# Fitting a minibinder to a charged and oily surface

How can a small protein hold on to a surface where oily side chains lie among charged ones? Covering the oily groups shelters them from water, but burying a neighboring charge without a partner costs energy. That was the problem posed by this site on a branched-chain amino acid transport system ATP-binding protein from Actinomycetes.

The target sequence: MTELVVTSLSASYGLAVALTDVSITLGQGETVGLLGRNGAGKTTLLKAIINSAELSSTGEVMAGSTSIRKSPTYQVARKGVAWVPDNRRIFTALSVAENLDLARSRRASKDQLDRVLASIPLVETLLKRRGFELSGGEQQAVTIARALMGAPDFLLLDEPTEGLAPLIVEQLQASIARLPELFNLGILITEQNFRFVTELADRVYILETGQAVWNGTSDELIGRPDLIDRHLSVGEKL

The starting binder, a 78-residue helical miniprotein: RRRRRRRRRDEDDDDFLYDAFMAFLEPFAQLQEEVAENADPATRRFVFEFIRYVLLFFKRLYLRFDDDDDDDRFRRLA

The two are predicted to dock like this:
Amino acid sequence: MTELVVTSLSASYGLAVALTDVSITLGQGETVGLLGRNGAGKTTLLKAIINSAELSSTGEVMAGSTSIRKSPTYQVARKGVAWVPDNRRIFTALSVAENLDLARSRRASKDQLDRVLASIPLVETLLKRRGFELSGGEQQAVTIARALMGAPDFLLLDEPTEGLAPLIVEQLQASIARLPELFNLGILITEQNFRFVTELADRVYILETGQAVWNGTSDELIGRPDLIDRHLSVGEKL
Amino acid sequence: RRRRRRRRRDEDDDDFLYDAFMAFLEPFAQLQEEVAENADPATRRFVFEFIRYVLLFFKRLYLRFDDDDDDDRFRRLA
């Protein structure tokens, strides 16, 4: 249906330049990976896309024909872009059902909750639990479900598997894999782990030192161990 | 035409409340995290219950503007 188009996006924290001239695209119905080592600018890119007040930025971000850079962060959700940060910010004193209901929007049909619970069945089993009762993996599933309650066109996931046990990562991957088709959803997912991303994403970008240094299909990246060694390996070089 | 403008204004009020509500979510999530990491148990409990109270209060405001059944019930009581 539409694309999220990031054009020449540069961003800084005060005087500290964090992104330089980054351009990426994301279509509805696809998953795009953003790979890079810690400090490459992955989280900053997601924050710049949603126009975070922490950043001074230039460039353009279009969701279809709508510029989202002219909106404060809290209005971006109404324009169809949802962000799930790496810290899994559920409200621990609220039940899971209450957390989901906070993000309910006028964009969504009345059956959105049912569709979300069908797409991430784990969350349905947790509805009456309070946020503080949840494991890290359960919290992550709930934060994704909460973002879907807003009926977004694009979903930005910031290192959703960090700190999770391998079985939980597999379960999360299976759930995320279904979302683009179920919701006509474009997913931009950041990770350090190229295998998780290449198994899930159609296309990938590699970010290094605040710049997109390569992009291609996931199959193409798997066939390029030189790129993996150069940009994504941590402390293992001779 | 006057009915159309009235309905547009009601929708604009809902958007304003929704935007105000959404503007508080991120600061409150950040506050919760900072308190969970850095505060003593009594402060943590107080702040978590304060956040809960405020979020549930805004949710009730949001639902009130989005709930035609409540609007009809208010008219019947008047």

All structures and outcomes described here came from computation, and none from experiment. In each round, one or more replacements were made in the best design so far, and the result was compared with that design.

## Round 1: Position 11

Changing the binder's glutamate 11 to aspartate left the ranking about the same. From a loop ahead of the first helix, Glu11 had only grazed the target's Arg106, and the shorter Asp11 made no lasting contact. There was apparently little to lose, and the starting design stayed.

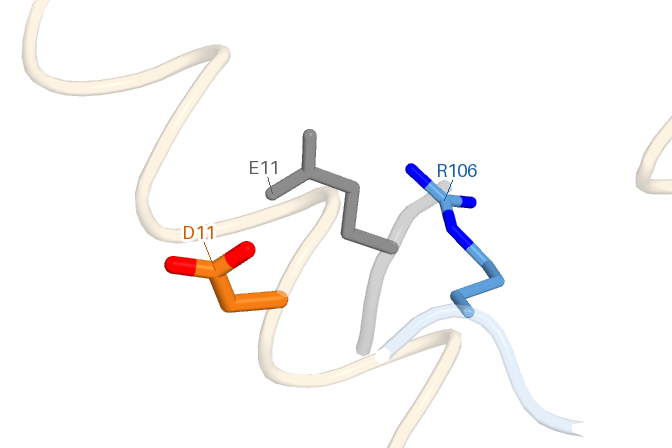
Glutamate 11 to aspartate near the target's Arg106, with the old side chain gray, the new one orange and target residues blue. The close-ups each come from a single predicted structure, whose polar contacts are dashed; some don't hold up in repeat predictions, and the text doesn't count them.

## Round 2: Position 18

Tyrosine 18 to phenylalanine, in the first helix, made no appreciable difference to predicted binding. Both rings rested against the target's Arg78 and Ser105, which suggested that the hydroxyl was dispensable in this design. Tyrosine was retained.

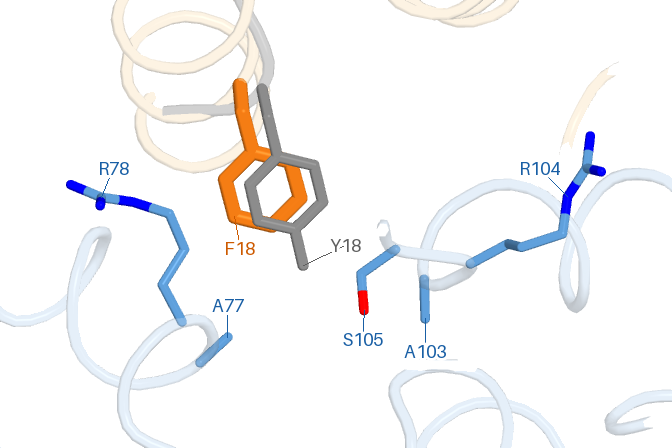
Tyrosine 18 to phenylalanine, with the target's Arg78, Ala103 and Ser105.

## Round 3: Position 55

Leucine 55 to alanine was predicted to destabilize the complex severely. In the second helix, Leu55 had lain against the target's Phe91 and Leu102; with alanine, the binder could not be placed with any confidence. A methyl group probably could not fill the space between those hydrophobic side chains. Leucine stayed.

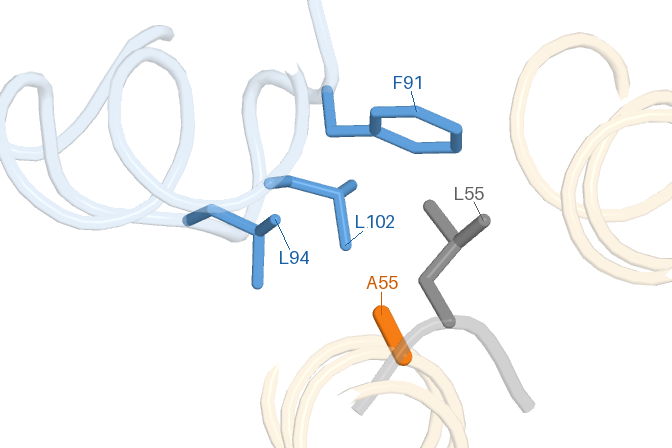
Leucine 55 to alanine, with the target's Phe91, Leu94 and Leu102.

## Round 4: Position 29

Alanine 29 to methionine was predicted to strengthen binding, and this became the best design so far. From the first helix, Ala29 had touched the target's Arg89 and Phe91, and Met29 reached Ile90 as well. Its long, flexible, nonpolar side chain likely covered that loop more fully. Elsewhere, the binder's Leu63 and Asp66 met the target's Arg104 and Arg106, respectively.

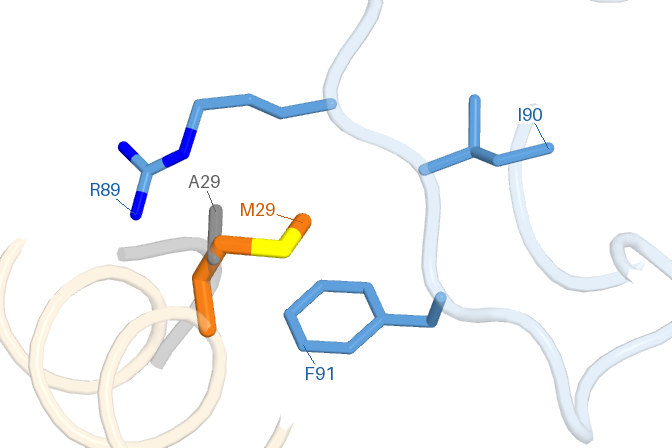
Alanine 29 to methionine, with the target's Arg89, Ile90 and Phe91.

## Round 5: Position 32

With glutamine 32 to isoleucine, the design ranked lower and was set aside. One helical turn beyond Met29, Gln32 had hydrogen-bonded to the backbone of the target's Ile90 and Thr92 and to the Thr92 side chain, while leaning on Phe91. Isoleucine, which cannot form such bonds, held no stable contact, and the binder shifted on the target. The amide seemed to help fix its position.

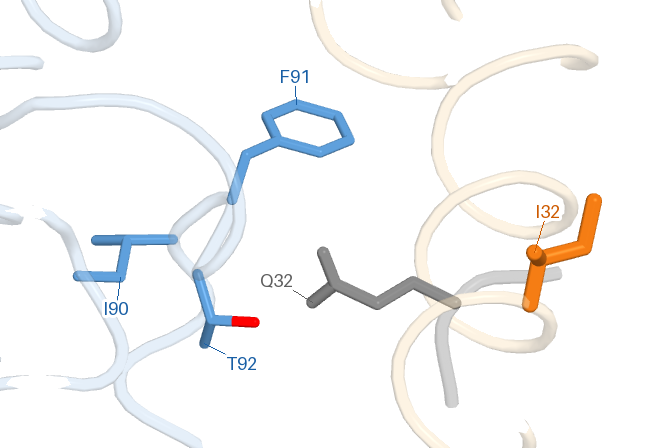
Glutamine 32 to isoleucine, with the target's Ile90, Phe91 and Thr92.

## Round 6: Position 74

Phenylalanine 74 to methionine, in the third helix, was expected neither to help nor to hurt. The binder's Phe74 had touched the target's Asp101, Arg104 and Leu113, whereas methionine found no regular partner. Those ring contacts apparently contributed little, and the replacement was not adopted.

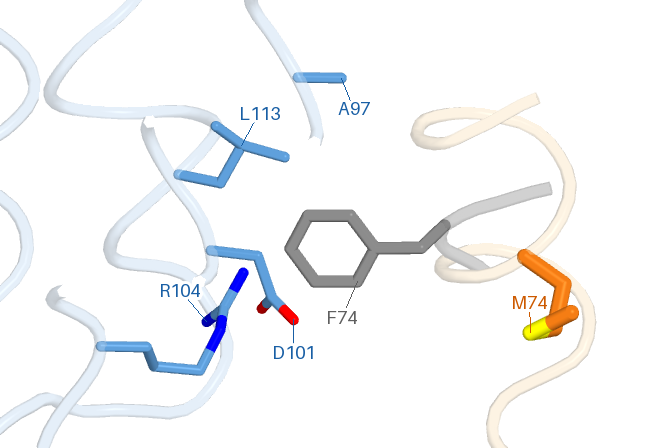
Phenylalanine 74 to methionine, with the target's Asp101, Arg104 and Leu113.

## Round 7: Position 23

The ranking hardly moved for alanine 23 to glycine. The methyl group of Ala23, in the first helix, had rested on the target's Tyr74, which glycine only brushed. This small contact seemed to matter little, and alanine remained.

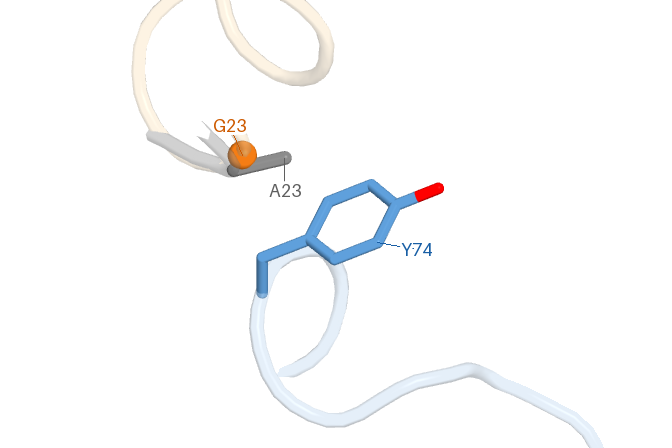
Alanine 23 to glycine, with the target's Tyr74.

## Round 8: Positions 23, 33 and 52

Together, alanine 23 to threonine, glutamate 33 to aspartate and arginine 52 to histidine ranked far lower. Beforehand, Ala23 had touched the target's Tyr74, and Glu33, also in the first helix, had formed a salt bridge with Arg89. Arg52, in the second helix, had lain along the target's Ala93 and Leu94 and paired with Glu98, despite the like charge of nearby Arg130.

Afterward, no reliable arrangement of the complex emerged. Shorter side chains might have broken both salt bridges, but no single replacement could be blamed. All three were discarded.

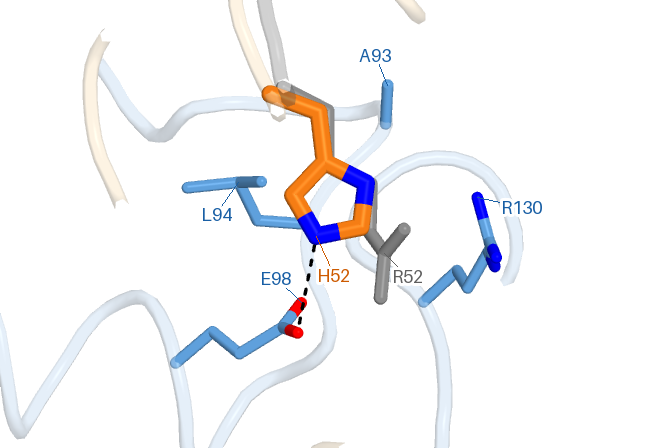
Arginine 52 to histidine, with the target's Ala93, Leu94, Glu98 and Arg130.

## Round 9: Position 28

Phenylalanine 28 to isoleucine left predicted binding essentially unchanged. Either side chain reached from the first helix to the target's Phe91, although the binder's Ile51 lost touch with that ring. Nonpolar bulk seemed sufficient here, aromatic or not. Phenylalanine was kept.

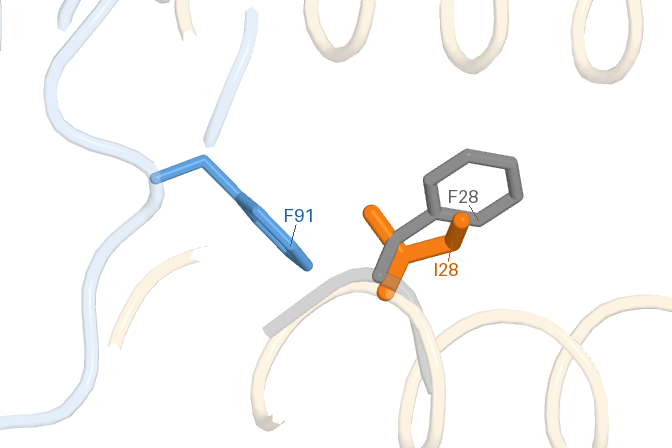
Phenylalanine 28 to isoleucine, with the target's Phe91.

## Round 10: Position 63

Leucine 63 to aspartate was predicted to stabilize the complex, and it joined Met29 in the best design so far. From the second helix, leucine had simply leaned on the target's Arg104, whereas aspartate formed a salt bridge with it. That attraction plausibly outweighed repulsion from the target's nearby Asp101. Meanwhile, the binder's Leu25 took over from Leu55 in touching the target's Leu102.

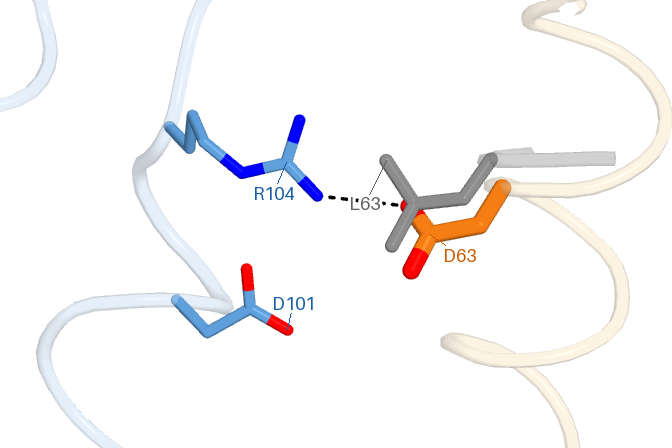
Leucine 63 to aspartate, with the target's Asp101 and Arg104.

## Round 11: Position 22

Methionine 22 to asparagine was expected to hurt, so it was dropped. Met22 had extended from the first helix onto the target's Ala103. The shorter, polar asparagine merely skimmed Tyr74, and the binder's Phe28 also came away from the target's Phe91. Lost hydrophobic coverage was the likely cost.

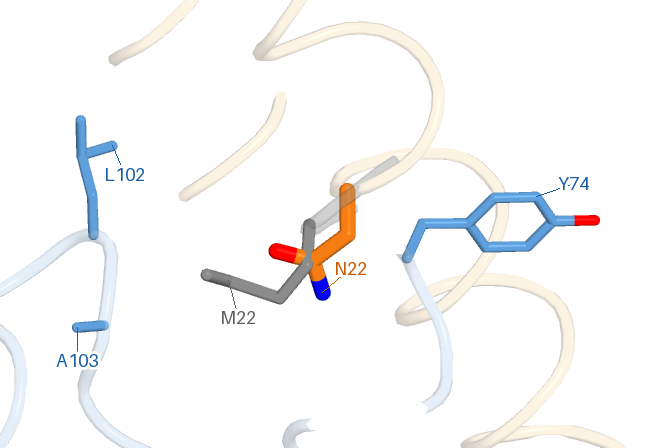
Methionine 22 to asparagine, with the target's Tyr74, Leu102 and Ala103.

## Round 12: Position 59

Lysine 59 to arginine, in the second helix, was predicted to weaken binding. Lys59 had hydrogen-bonded to the backbone of the target's Asp101 while lying against Asp101 and Leu102. Arginine kept that bond and added one to the backbone of Arg104, but exchanged the old packing for contact with Arg104 itself. Leaving Leu102 to press against another positive side chain may have been a poor trade, and lysine stayed.

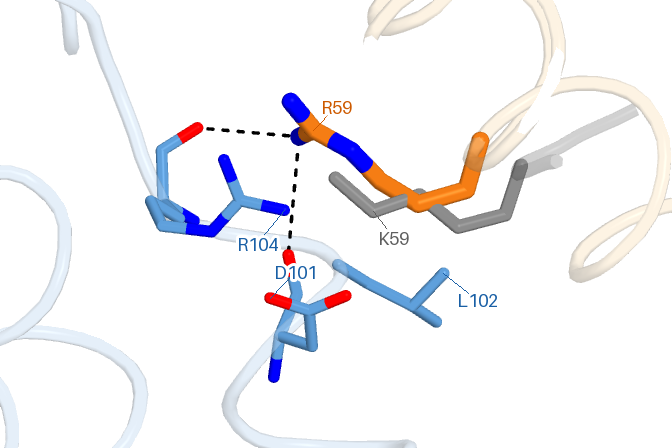
Lysine 59 to arginine, with the target's Asp101, Leu102 and Arg104.

## Round 13: Position 56

For leucine 56 to alanine, the ranking fell sharply. Leu56 had reached from the second helix to the target's Glu98, and alanine fell short. Leucine may have covered the nonpolar stem of the glutamate or supported the binder's own fold, but the lost contact alone did not explain so large a drop. Leucine was retained.

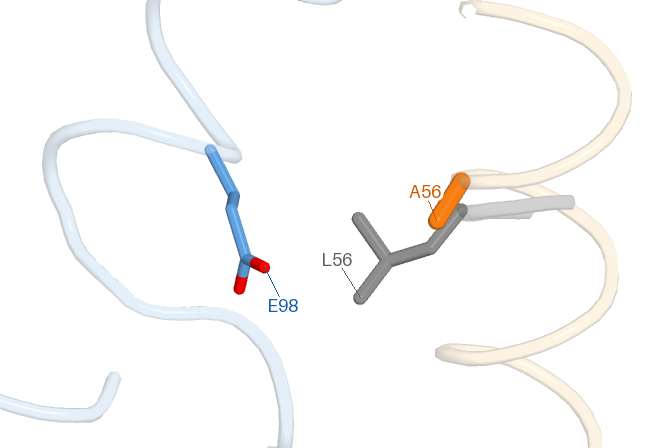
Leucine 56 to alanine, with the target's Glu98.

## Round 14: Positions 15, 18 and 74

The combination of aspartate 15 to glutamate, tyrosine 18 to aspartate and phenylalanine 74 to tyrosine ranked lower and was not kept. In the loop before the first helix, Glu15 still touched the target's Arg78 but lost the salt bridge Asp15 had made. Asp18 gave up tyrosine's hydrogen bond to the target's Ala103 backbone and its contact with Ser105, meeting Arg106 instead. The binder's new Tyr74 reached the target's Leu113, where Phe74 had by now lost contact. This round could not separate the three effects.

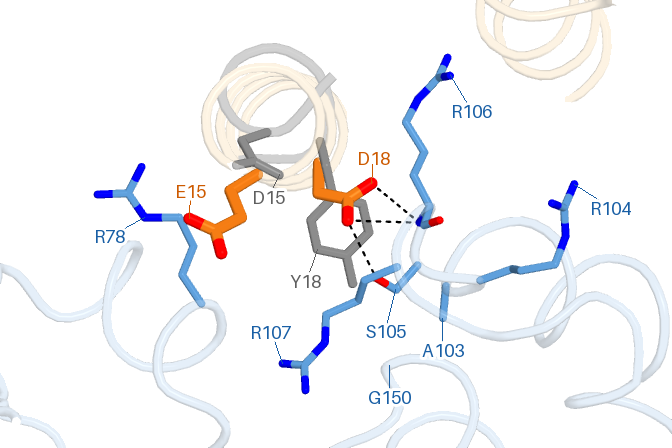
Tyrosine 18 to aspartate and aspartate 15 to glutamate, with the target's Arg78, Ala103, Ser105 and Arg106.

## Round 15: Positions 74, 77 and 78

Phenylalanine 74 to methionine, leucine 77 to methionine and alanine 78 to leucine together ranked higher, and all entered the best design so far. None of the old residues, in the third helix and at the chain's end, had held a lasting target contact. Now Met74 met the target's Leu100, Asp101 and Leu113, Met77 reached Leu127, and Leu78 lay against Ala97, Glu98 and Asp101.

The binder's tail seemed to have gained a largely hydrophobic foothold. Met74 alone had been neutral in an earlier design, and the credit here belonged to the group.

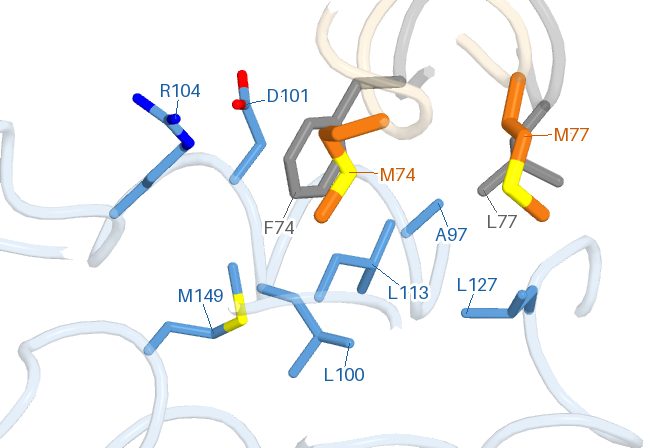
Phenylalanine 74 to methionine and leucine 77 to methionine, with the target's Leu100, Asp101, Leu113 and Leu127.

## Round 16: Position 33

Glutamate 33 to lysine was predicted to weaken binding greatly. Glu33 had formed a salt bridge with the target's Arg89, while lysine hardly reached it, and the binder's Tyr18 and Met22 both lost the target's Ala103. Turning attraction into repulsion probably disturbed the seating of the first helix. Glutamate stayed.

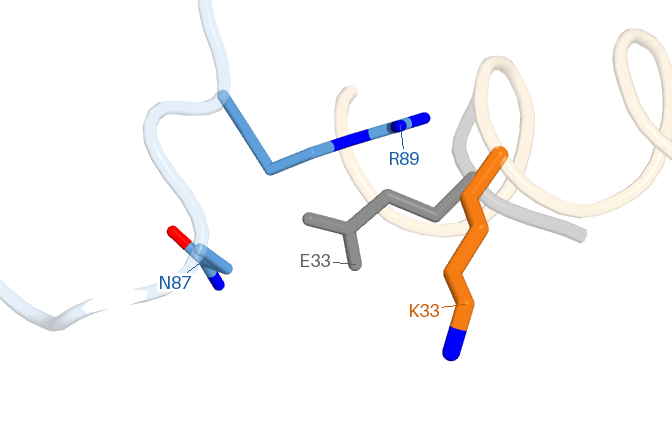
Glutamate 33 to lysine, with the target's Asn87 and Arg89.

## Round 17: Positions 1, 3 and 15

Arginine 1 to methionine, arginine 3 to lysine and aspartate 15 to valine were jointly expected to hurt, and were left behind. Positions 1 and 3, in the opening loop, had no persistent target contact before or after. Val15 touched the target's Arg78 as aspartate had, but without a complementary charge, and the binder's Tyr18 slipped from Ala103 and Ser105 toward Arg78. The lost charge was a possible cause, though it was not tested alone.

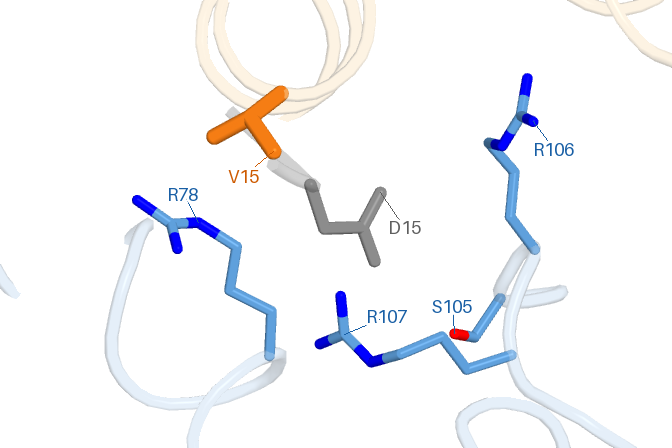
Aspartate 15 to valine, with the target's Arg78, Ser105 and Arg106.

## Round 18: Position 18

On its own, tyrosine 18 to aspartate was predicted to destabilize the complex. Tyr18 had spread across the target's Ala103, Arg104 and Ser105 and hydrogen-bonded to the Ala103 backbone. Aspartate instead bonded to Ser105 and the Arg106 backbone. Since phenylalanine had been tolerated earlier, the missing ring was the likeliest explanation. Tyrosine remained.

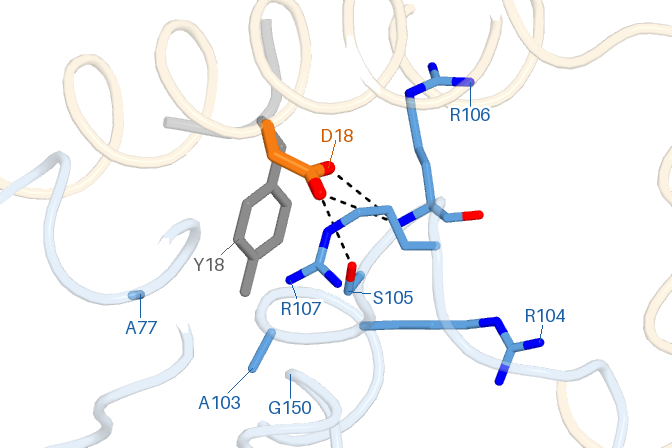
Tyrosine 18 to aspartate, with the target's Ala103, Arg104, Ser105 and Arg106.

## What the target wanted from a binder

The best design overall came from round 15 and carried Met29, Asp63, Met74, Met77 and Leu78. It ranked far higher than the start, with a confidently predicted interface.

Its sequence: RRRRRRRRRDEDDDDFLYDAFMAFLEPFMQLQEEVAENADPATRRFVFEFIRYVLLFFKRLYDRFDDDDDDDRMRRML

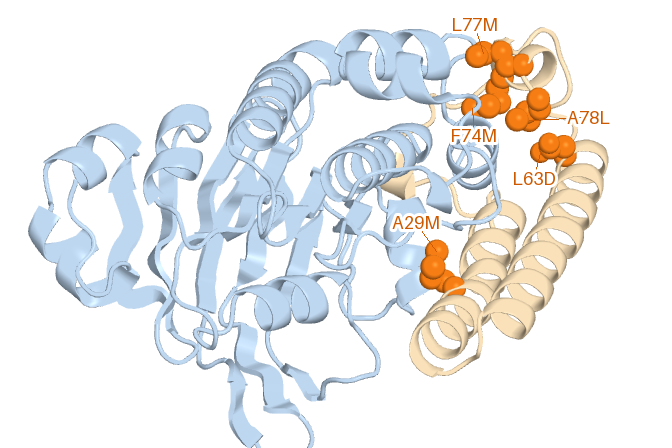
The whole final complex, with the target pale blue, the binder pale orange and side chains that differ from the start as orange spheres.

The predictions favored substantial nonpolar side chains at binder positions 29 and 55 around the target's Phe91, at 22 against Ala103, and at 56 beside Glu98. They also favored an aromatic ring at 18 and, as a set, Met74, Met77 and Leu78 over the target surface that included Ala97, Leu100, Leu113 and Leu127.

Among polar residues, they favored the binder's Gln32 for hydrogen bonds to the target's Ile90 and Thr92, Glu33 opposite Arg89, and Lys59 at the Asp101 backbone. Aspartate was preferred to leucine at 63, although in the final model the salt bridge to the target's Arg104 came from the binder's Asp68 instead.

Binder positions 11, 23 and 28 tolerated the modest single replacements tried. The changes to avoid, according to the predictions, were trimming Leu55 or Leu56 to alanine, putting short polar residues at 18 or 22, removing the amide at 32, enlarging Lys59 to arginine, and placing a positive charge at 33, opposite the target's Arg89.